# Designing a minibinder against a SnoaL-like polyketide cyclase

The target is a SnoaL-like polyketide cyclase from Pseudonocardia.

Target sequence: MTAARTTGVTALSRTLVEAWNHADWPACRALAAPAYRYEEATSGRRTDDIDAVVADWRRLRAVFPDVDAEIADVLAHGDTSVVGLVWRATHTTPVQTPAGPRAPSYKRIRIGDSVSLTWDGGRLVTERHQLGILSVLAALPAFT

Starting binder sequence: DDDDDIYFKIIIILIVIVDILQDAFDSLESGKETIKKVIKVLKKYIKYFKDELKKVKESGVNSKNLIRLLEKIIEILEELLEKVEEKLKN

Here is the predicted structure of the unmutated complex.
């Protein structure tokens, strides 16, 4: 029974990421359970409102129109999955920074994300992101 | 929510400055003038986040997660600055 559920949860997890990658917000809303909860652990953002989450994704795409997530791995057990993602984007829009406005660099940006998901009857109950942005920032000297 | 906008703004800024700093760190072997420029940029980022932290603390908003995030960003940037300053000495 666990193996069949694991296969279904894996497929649901991939469907969610595909919806993000195609900006299919109606599909994202349709997947959300009545008890839907969202968390992004790095920023501490929490909400139970799928429309607020979709609004965040839309704001992200306004800055990075080509953003998408590459699935590195999907680990599933029972009604739970963990998805290893790499968010990819190109810096194509001007951005205000603390050092002033920055013209587009056109460089590819890659940020890891560990996403924990729980499912109930094919509906998404919990979505928790752990963005690797602070770890990438801290590791910058190791790349020199 | 205004707090939600601030969290999102910080994440976007972090994504962009990681890209900028990656380029800067990749170029550190170019010489002392490049190292000095990177120090200047790091100091500007540190000041920005310190100013934001002060604003959040003074606002009276109960934003423990935002304060913790800003404190961690500042800590990491100060550690990076220290490492880059050591490279200038060599």
């Amino acid at each position: 029974m666990t193996a069949a559920r694991t296969t279904g949860v894996t497929a649901l997890s991939r469907t969610l990421v595909e919806a993000w990658n195609h900006a299919d917000w109606p599909a994202c809303r349709a997947l959300a359970a009545p008890a839907y909860r969202y968390e992004e652990a790095t920023s501490g953002r929490r909400t139970d409102d799928i429309d607020a989450v979709v609004a965040d994704w839309r704001r992200l795409r306004a800055v990075f129109p080509d953003v998408d997530a590459e699935i590195a791995d999907v680990l599933a057990h029972g009604d739970t999955s963990v998805v290893g993602l790499v968010w990819r984007a190109t810096h194509t829009t001007p951005v205000q920074t603390p050092a002033g406005p920055r013209a587009p660099s056109y460089k590819r940006i890659r940020i890891g994300d560990s996403v924990s998901l729980t499912w109930d009857g094919g509906r998404l109950v919990t979505e928790r992101h752990q963005l690797g942005i602070l770890s990438v920032l801290a590791a910058l000297p190791a790349f020199t | 929510d205004d707090d939600d906008d601030i969290y999102f703004k910080i994440i976007i800024i972090l994504i962009v400055i990681v890209d900028i700093l990656q380029d800067a760190f990749d170029s550190l072997e170019s010489g002392k003038e490049t190292i000095k420029k990177v120090i200047k940029v790091l100091k500007k980022y540190i000041k920005y986040f310190k100013d934001e932290l002060k604003k959040v603390k003074e606002s009276g908003v109960n934003s423990k997660n935002l304060i913790r995030l800003l404190e961690k960003i500042i800590e990491i940037l100060e550690e990076l600055l220290e490492k880059v300053e050591e490279k200038l000495k060599n």

Nothing here is measured in a lab: every structure and outcome is a computer prediction.

## The binder's first helix and its neighbours

What comes of changing the binder's Asp4 to Lys, in the opening loop, and Phe8 to Tyr, in helix 1?

Prediction: The mutant scores about level with the starting design, which remains the running best. Lys4 replaces a salt bridge to target Arg45 with a close pairing of positive charges. Tyr8 hydrogen-bonds to target Asp56, where Phe8 lay against target Arg59 and Leu60. The effects may cancel, or both may be small.

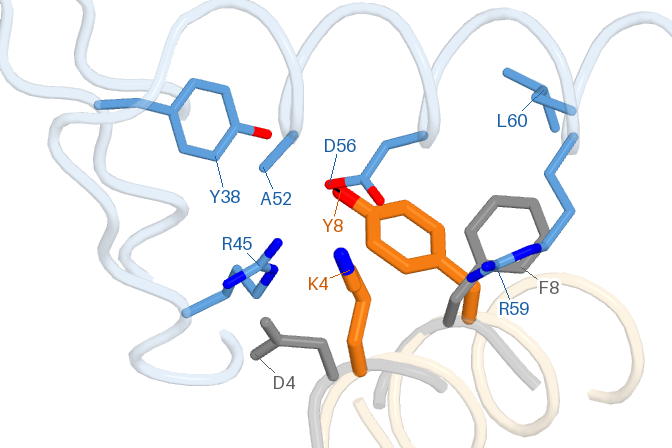
Asp4 to Lys and Phe8 to Tyr, old side chains gray and new ones orange, with target residues including Arg45, Asp56 and Arg59 in blue. Here and below, any dashes link polar atoms that lie close in one sampled model; the text follows the consensus of the predictions, so the two can differ.

What about Phe8 to Met, with Lys72 to Val and Leu80 to Arg in helix 3?

Prediction: This is a far poorer predicted binder, with no reliable placement on the target. The original residues each touch a target leucine: Leu60, Leu134 and Leu137, respectively. Bringing arginine's charge to a greasy surface may be costly, though any of the changes could be responsible.

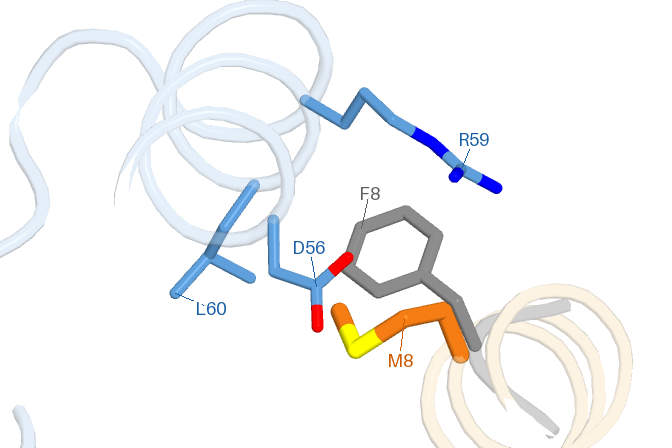
Phe8 to Met, overlaid on the earlier pose, with target Asp56, Arg59 and Leu60.

How does the binder fare with Asp5 to Trp in the opening loop and Asp19 to Asn in helix 1?

Prediction: It scores far below the running best, and its position becomes uncertain. Asp5 forms a salt bridge with target Arg59, and Asp19 hydrogen-bonds to target Ser105. Both changes remove negative charge, which probably suits the target's basic side chains.

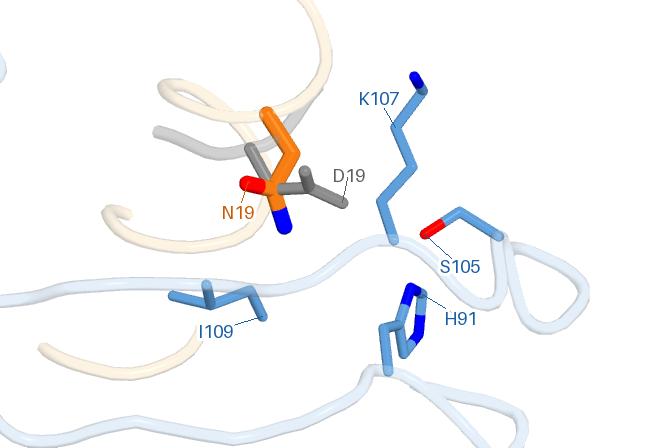
Asp19 to Asn, overlaid on the earlier pose, with target His91, Ser105 and Lys107.

What happens with Asp23 to Gln and Phe25 to Ala, further along helix 1?

Prediction: The pair is predicted to be deleterious, and the mutant's contacts cannot be trusted. Neutral glutamine cannot keep Asp23's salt bridge to target Lys107, and alanine lacks the ring that Phe25 rests on target Leu140. Either loss could explain the drop.

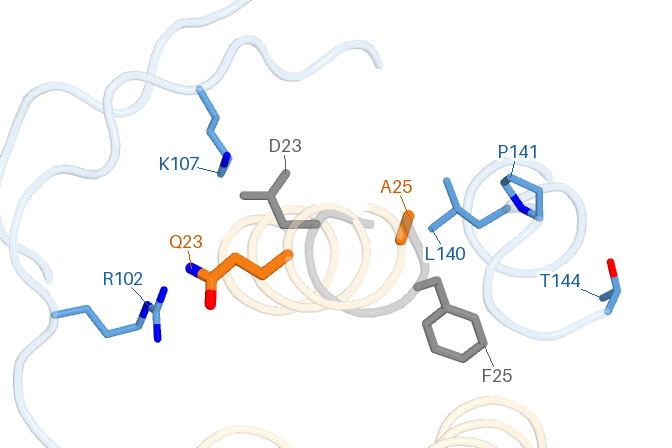
Asp23 to Gln and Phe25 to Ala, with target Arg102, Lys107 and Leu140.

## Around target Ile133 and the Pro98 loop

What follows from Val18 to Ile in helix 1 and Tyr45 to Phe in helix 2?

Prediction: The mutant is a better predicted binder and becomes the running best. Ile18 still meets target Ile133, Val136 and Leu137, and Phe45 still meets target Pro98 and Ala99. Binder Ile11 also shifts from target Ser43 to Ile133. An added carbon and a removed hydroxyl plausibly suit these nonpolar patches, but neither change is tested alone.

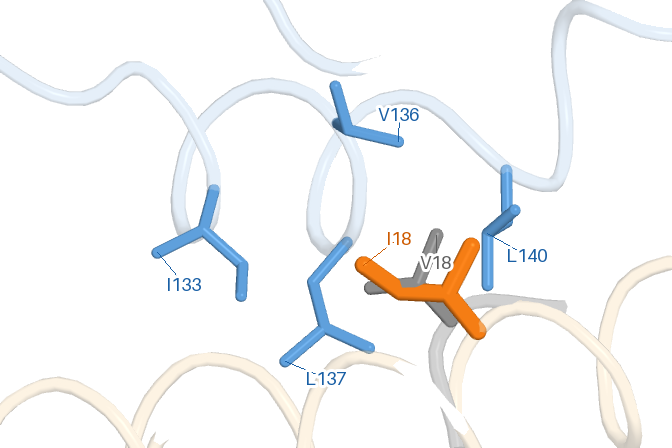
Val18 to Ile, with target Ile133, Val136 and Leu137.

On that design, what do Phe8 to Tyr and Phe45 to Met do?

Prediction: Together they score below the running best. Phe8, which here touches target Asp56, gives way to a tyrosine that hydrogen-bonds to the backbone of target Arg59. Met45 retains target Pro98 and Ala99, so the contacts offer no clear explanation. Since Tyr8 is tolerated in the first mutant, losing the flat ring against proline is the likelier cause.

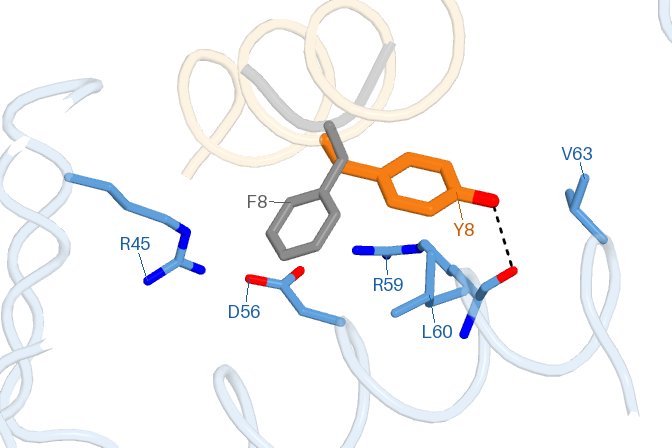
Phe8 to Tyr, with target Asp56, Arg59 and Leu60.

What is the effect of Asp19 to Glu and Asp23 to Leu, plus Leu77 to Ser in helix 3?

Prediction: The set is predicted to be strongly deleterious, leaving no dependable bound arrangement. Glu19 keeps its charge, but Leu23 cannot make Asp23's salt bridges to target Arg102 and Lys107. Small, polar Ser77 replaces a leucine lying against target Leu137. These last two changes are the more drastic chemically and may account for the fall.

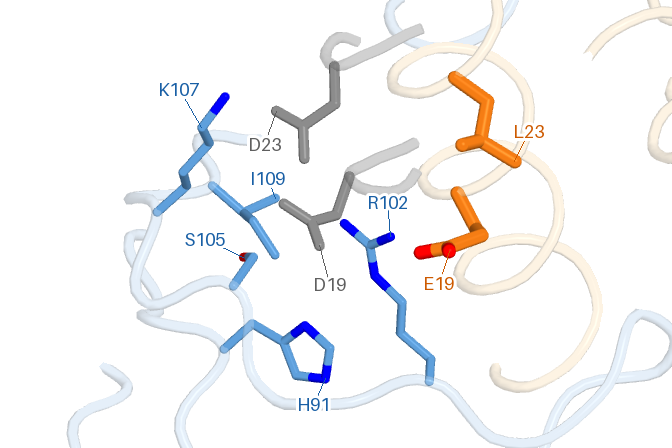
Asp19 to Glu and Asp23 to Leu, overlaid on the earlier pose, with target His91, Arg102 and Lys107.

How about Phe8 to Asn, Phe45 to His and Leu69 to Gln, one in each helix?

Prediction: The mutant scores far below the running best and cannot be placed with confidence. Phe8 normally meets target Asp56, Phe45 target Pro98 and Ala99, and Leu69 target Ser43 and Leu134. Making all three polar probably removes too much hydrophobic surface at once.

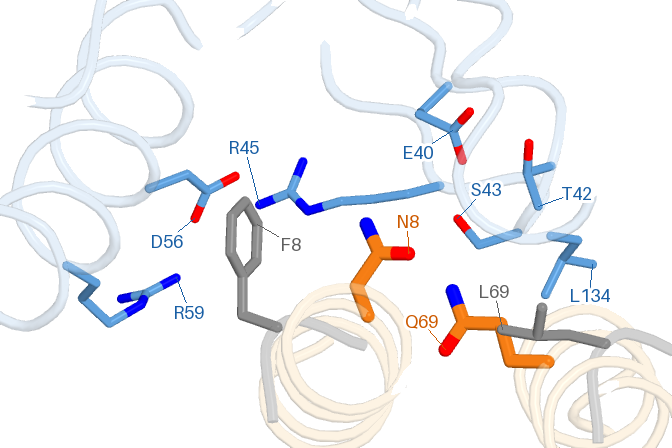
Phe8 to Asn and Leu69 to Gln, overlaid on the earlier pose, with target Ser43, Asp56 and Leu134.

What if the changes are Val16 to Pro, within helix 1, and Leu69 to Arg?

Prediction: The result is a much poorer predicted binder, with an unresolved binding mode. Val16 sits against target Val95, Thr97 and Arg102. Proline lacks the backbone NH that a helix needs and may distort this stretch, while Arg69 would put a charge beside target Leu134.

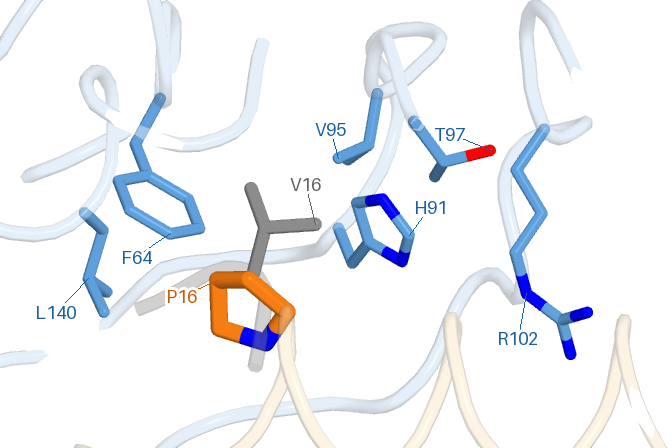
Val16 to Pro, with target Val95, Thr97 and Arg102.

Where do Asp5 to Gln and Phe45 to Trp leave the design?

Prediction: It scores far below the running best, without a trustworthy fit. Asp5 only grazes target Arg59 here, so suspicion falls on tryptophan, whose double ring may be too bulky beside target Pro98 and Ala99. However, the earlier mutant lacking Asp5 also falls sharply, so the lost charge may matter.

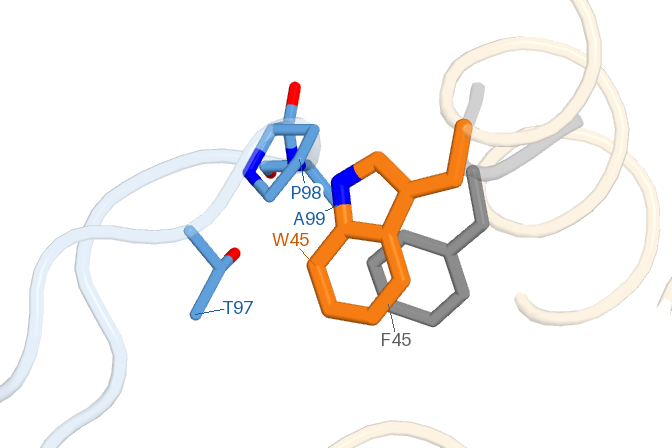
Phe45 to Trp, overlaid on the earlier pose, with target Thr97, Pro98 and Ala99.

What do Phe45 to Leu and Tyr48 to Asn in helix 2 do alongside Lys72 to Gln?

Prediction: They are predicted to be highly deleterious, and no convincing complex emerges. Phe45 and Tyr48 both touch target Pro98, and aromatic faces generally pair well with proline, so removing both rings may undo this patch. Altering Lys72, which lies along target Leu134, could contribute.

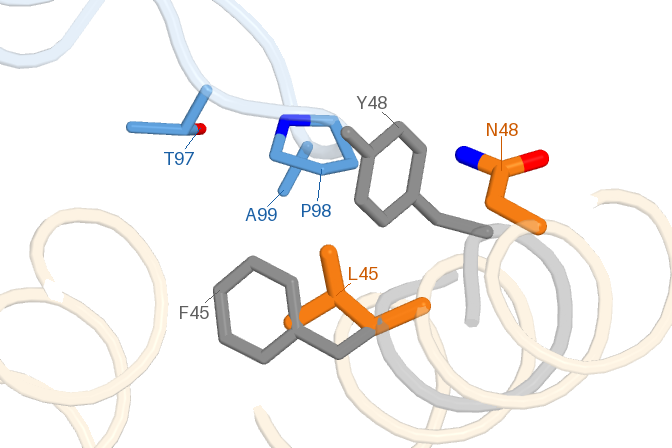
Phe45 to Leu and Tyr48 to Asn, overlaid on the earlier pose, with target Thr97, Pro98 and Ala99.

How do Ile13 to Asn and Asp19 to Glu, both in helix 1, compare?

Prediction: This mutant scores above the running best and takes its place. Asn13 stays against target Pro98. Glu19 preserves aspartate's hydrogen bonds to target His91 and Ser105 and its salt bridge to target Arg102, while adding close packing with His91 and Lys107 of the target. The longer acid may fit this polar site better, though Asn13 could share the credit. Glu19 also appears in the Leu23 and Ser77 mutant, suggesting that those companions drive that decline.

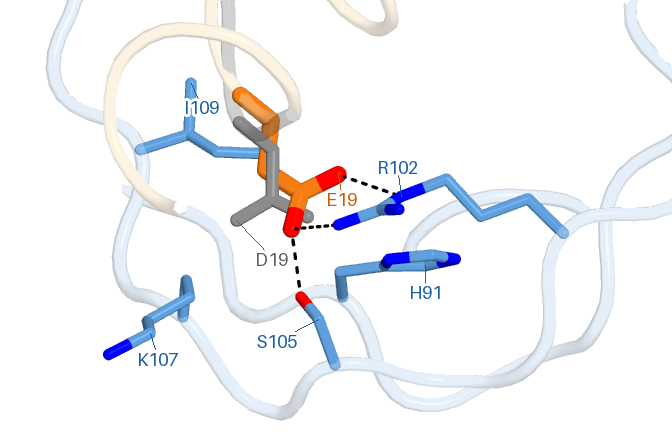
Asp19 to Glu, with target His91, Arg102, Ser105 and Lys107.

## The binder's third helix and the target's tail

What results from Lys83 to Glu and Lys87 to Arg, near the end of helix 3?

Prediction: The pair is predicted to be neutral and is not kept. Glu83 only brushes target Ala142, which Lys83 contacts more fully, and Arg87 meets target Phe143 as lysine does. This edge seems tolerant, even of a charge reversal.

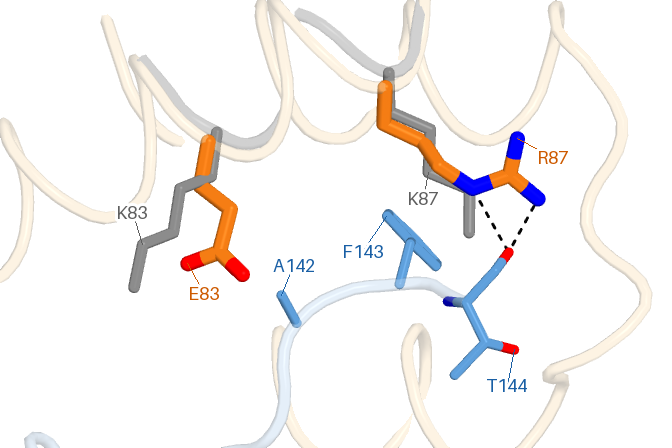
Lys83 to Glu and Lys87 to Arg, with target Ala142, Phe143 and Thr144.

What about Val16 to Met and Leu69 to Phe, with Gly31 to Lys in a binder loop?

Prediction: The combination is predicted to be beneficial, and all three changes enter the running best. Val16 touches only target Thr97 in the preceding design, whereas Met16 also reaches target His91, Val95 and Arg102. Phe69 keeps target Thr42, Ser43 and Leu134 and adds Ile133. Lys31 makes no consistent target contact. Larger hydrophobic side chains plausibly fill spare room, although no single change is isolated.

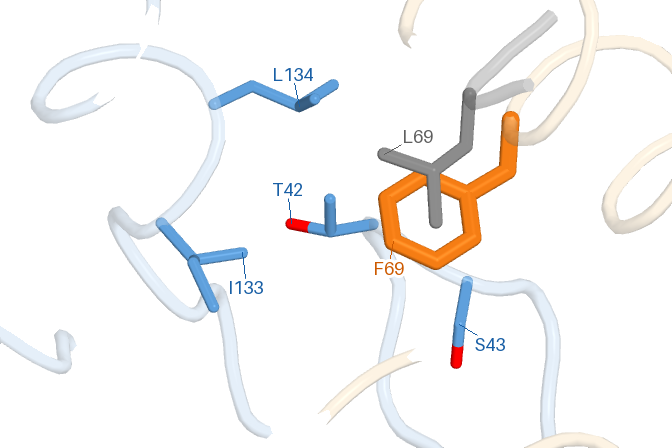
Leu69 to Phe, with target Thr42, Ser43, Ile133 and Leu134.

How does the design respond to Ile12 to Val, Tyr48 to Trp and Asn65 to Pro, in helices 1, 2 and 3?

Prediction: It is a comparable predicted binder, so the running best stands. Shorter Val12 loses target Phe64 and only skims target Val95. Trp48 keeps a ring against target Pro98, and Pro65 stays beside target Gly44. Unlike position 16, position 65 may lie early enough in its helix to accept proline.

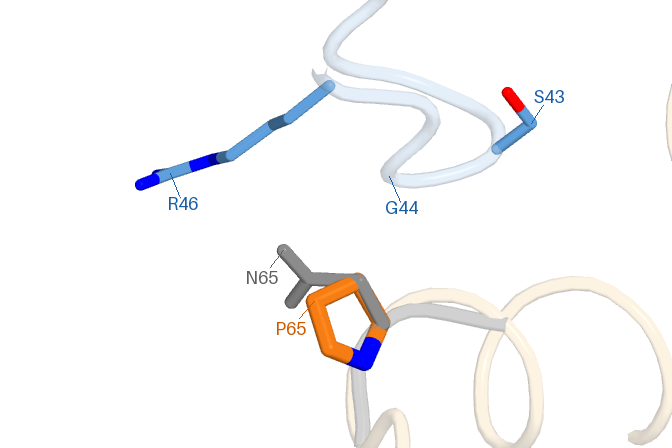
Asn65 to Pro, with target Ser43, Gly44 and Arg46.

What comes of Val38 to Met and Asp51 to Glu in helix 2?

Prediction: The mutant scores about the same as the running best and is set aside. Neither original residue steadily touches the target, nor does Glu51. Longer Met38 reaches target Phe143 while binder Lys83 loses target Ala142, perhaps an even trade along the tail.

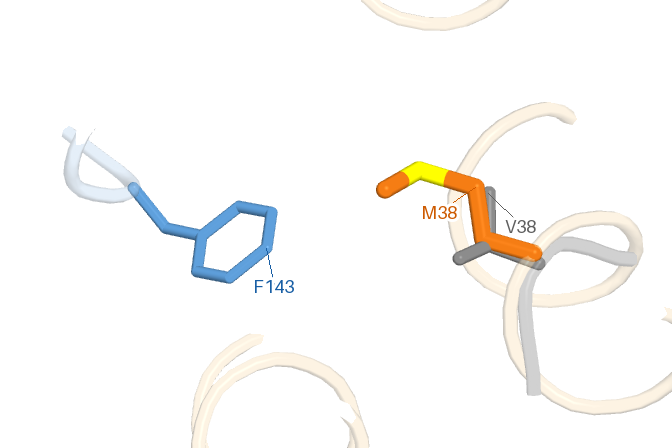
Val38 to Met, with target Phe143.

And if Val38 to Met is paired with Leu80 to Val?

Prediction: These changes are predicted to be neutral and are not carried forward. Leu80 has only a glancing contact with target Leu137 and Leu140, and Val80 meets target Phe143 instead. Met38 now finds no steady partner on the target, which suggests that its reach to the tail is easily lost.

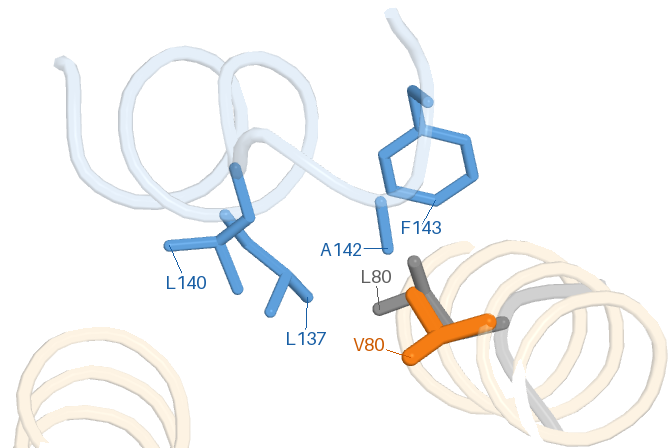
Leu80 to Val, with target Leu137, Leu140 and Phe143.

What does Asp26 to Glu in helix 1 do together with Leu80 to Val?

Prediction: The mutant scores on a par with the running best, which is retained. Glu26 makes a salt bridge to target Lys107, where the shorter Asp26 has no stable contact. Val80 has no lasting target contact, and binder Phe25 loses target Phe143. The bridge may add little or be offset by these losses.

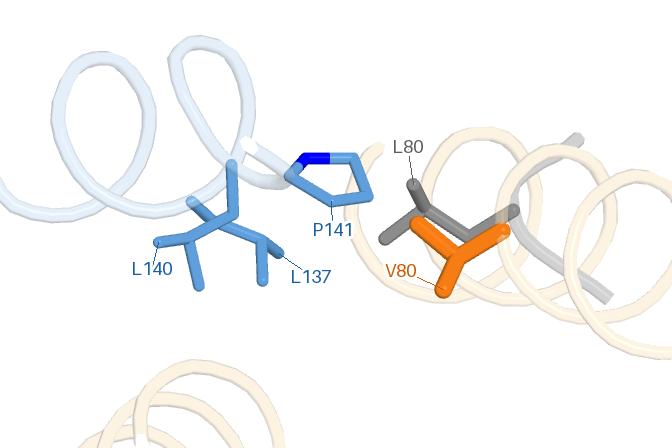
Leu80 to Val, with target Leu137, Leu140 and Pro141.

What happens when Asp26 to Glu joins Val38 to Met?

Prediction: The effect is predicted to be neutral, and neither change is adopted. Glu26 pairs with target Lys107 and Met38 touches target Phe143, while binder Lys83 loses target Ala142. Extra contacts at these sites apparently count for little.

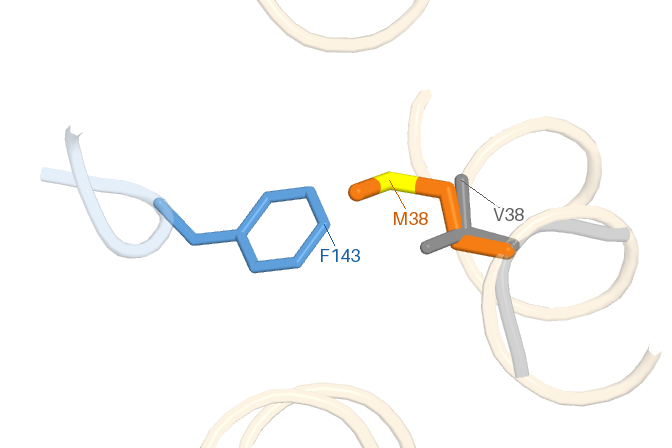
Val38 to Met, shown beside target Phe143.

## The whole interface

The overall best design carries Val18 to Ile, Tyr45 to Phe, Ile13 to Asn, Asp19 to Glu, Val16 to Met, Gly31 to Lys and Leu69 to Phe. It is a far better predicted binder than the start, with a confidently modelled interface.

Final binder sequence: DDDDDIYFKIIINLIMIIEILQDAFDSLESKKETIKKVIKVLKKFIKYFKDELKKVKESGVNSKNLIRFLEKIIEILEELLEKVEEKLKN

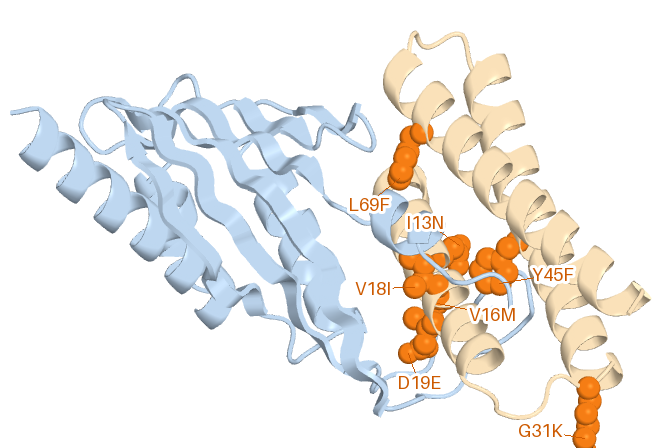
The final complex, with the target pale blue, the binder pale orange and side chains that differ from the start as orange spheres.

The predictions favor a well-filled hydrophobic face with acidic residues alongside it, though each preference is inferred from changes made in groups. Binder Ile11, Leu14, Ile18, Phe69, Ile76 and Leu77 cover the target helix from Ile133 to Ala138, with the larger Ile18 and Phe69 both arriving in favored mutants. Binder Phe8, Ile12 and Ile15 cover the patch around target Leu60 and Phe64, and binder Phe25 lies along the target's tail.

At the target's Val95 to Ala99 loop, the predictions favor a long, flexible methionine at binder position 16, phenylalanine at 45 and an aromatic ring at 48. The polar site formed by target His91, Arg102, Ser105 and Lys107 appears best served by acids at binder positions 19 and 23, with glutamate at 19.

Added contacts from binder positions 26 and 38 bring no predicted gain. The predictions disfavor mutants that remove the acids at 5, 19 or 23, put proline within helix 1, replace Phe45 with Met, Leu, His or Trp, or place strongly polar or charged side chains at 8, 69, 77 or 80.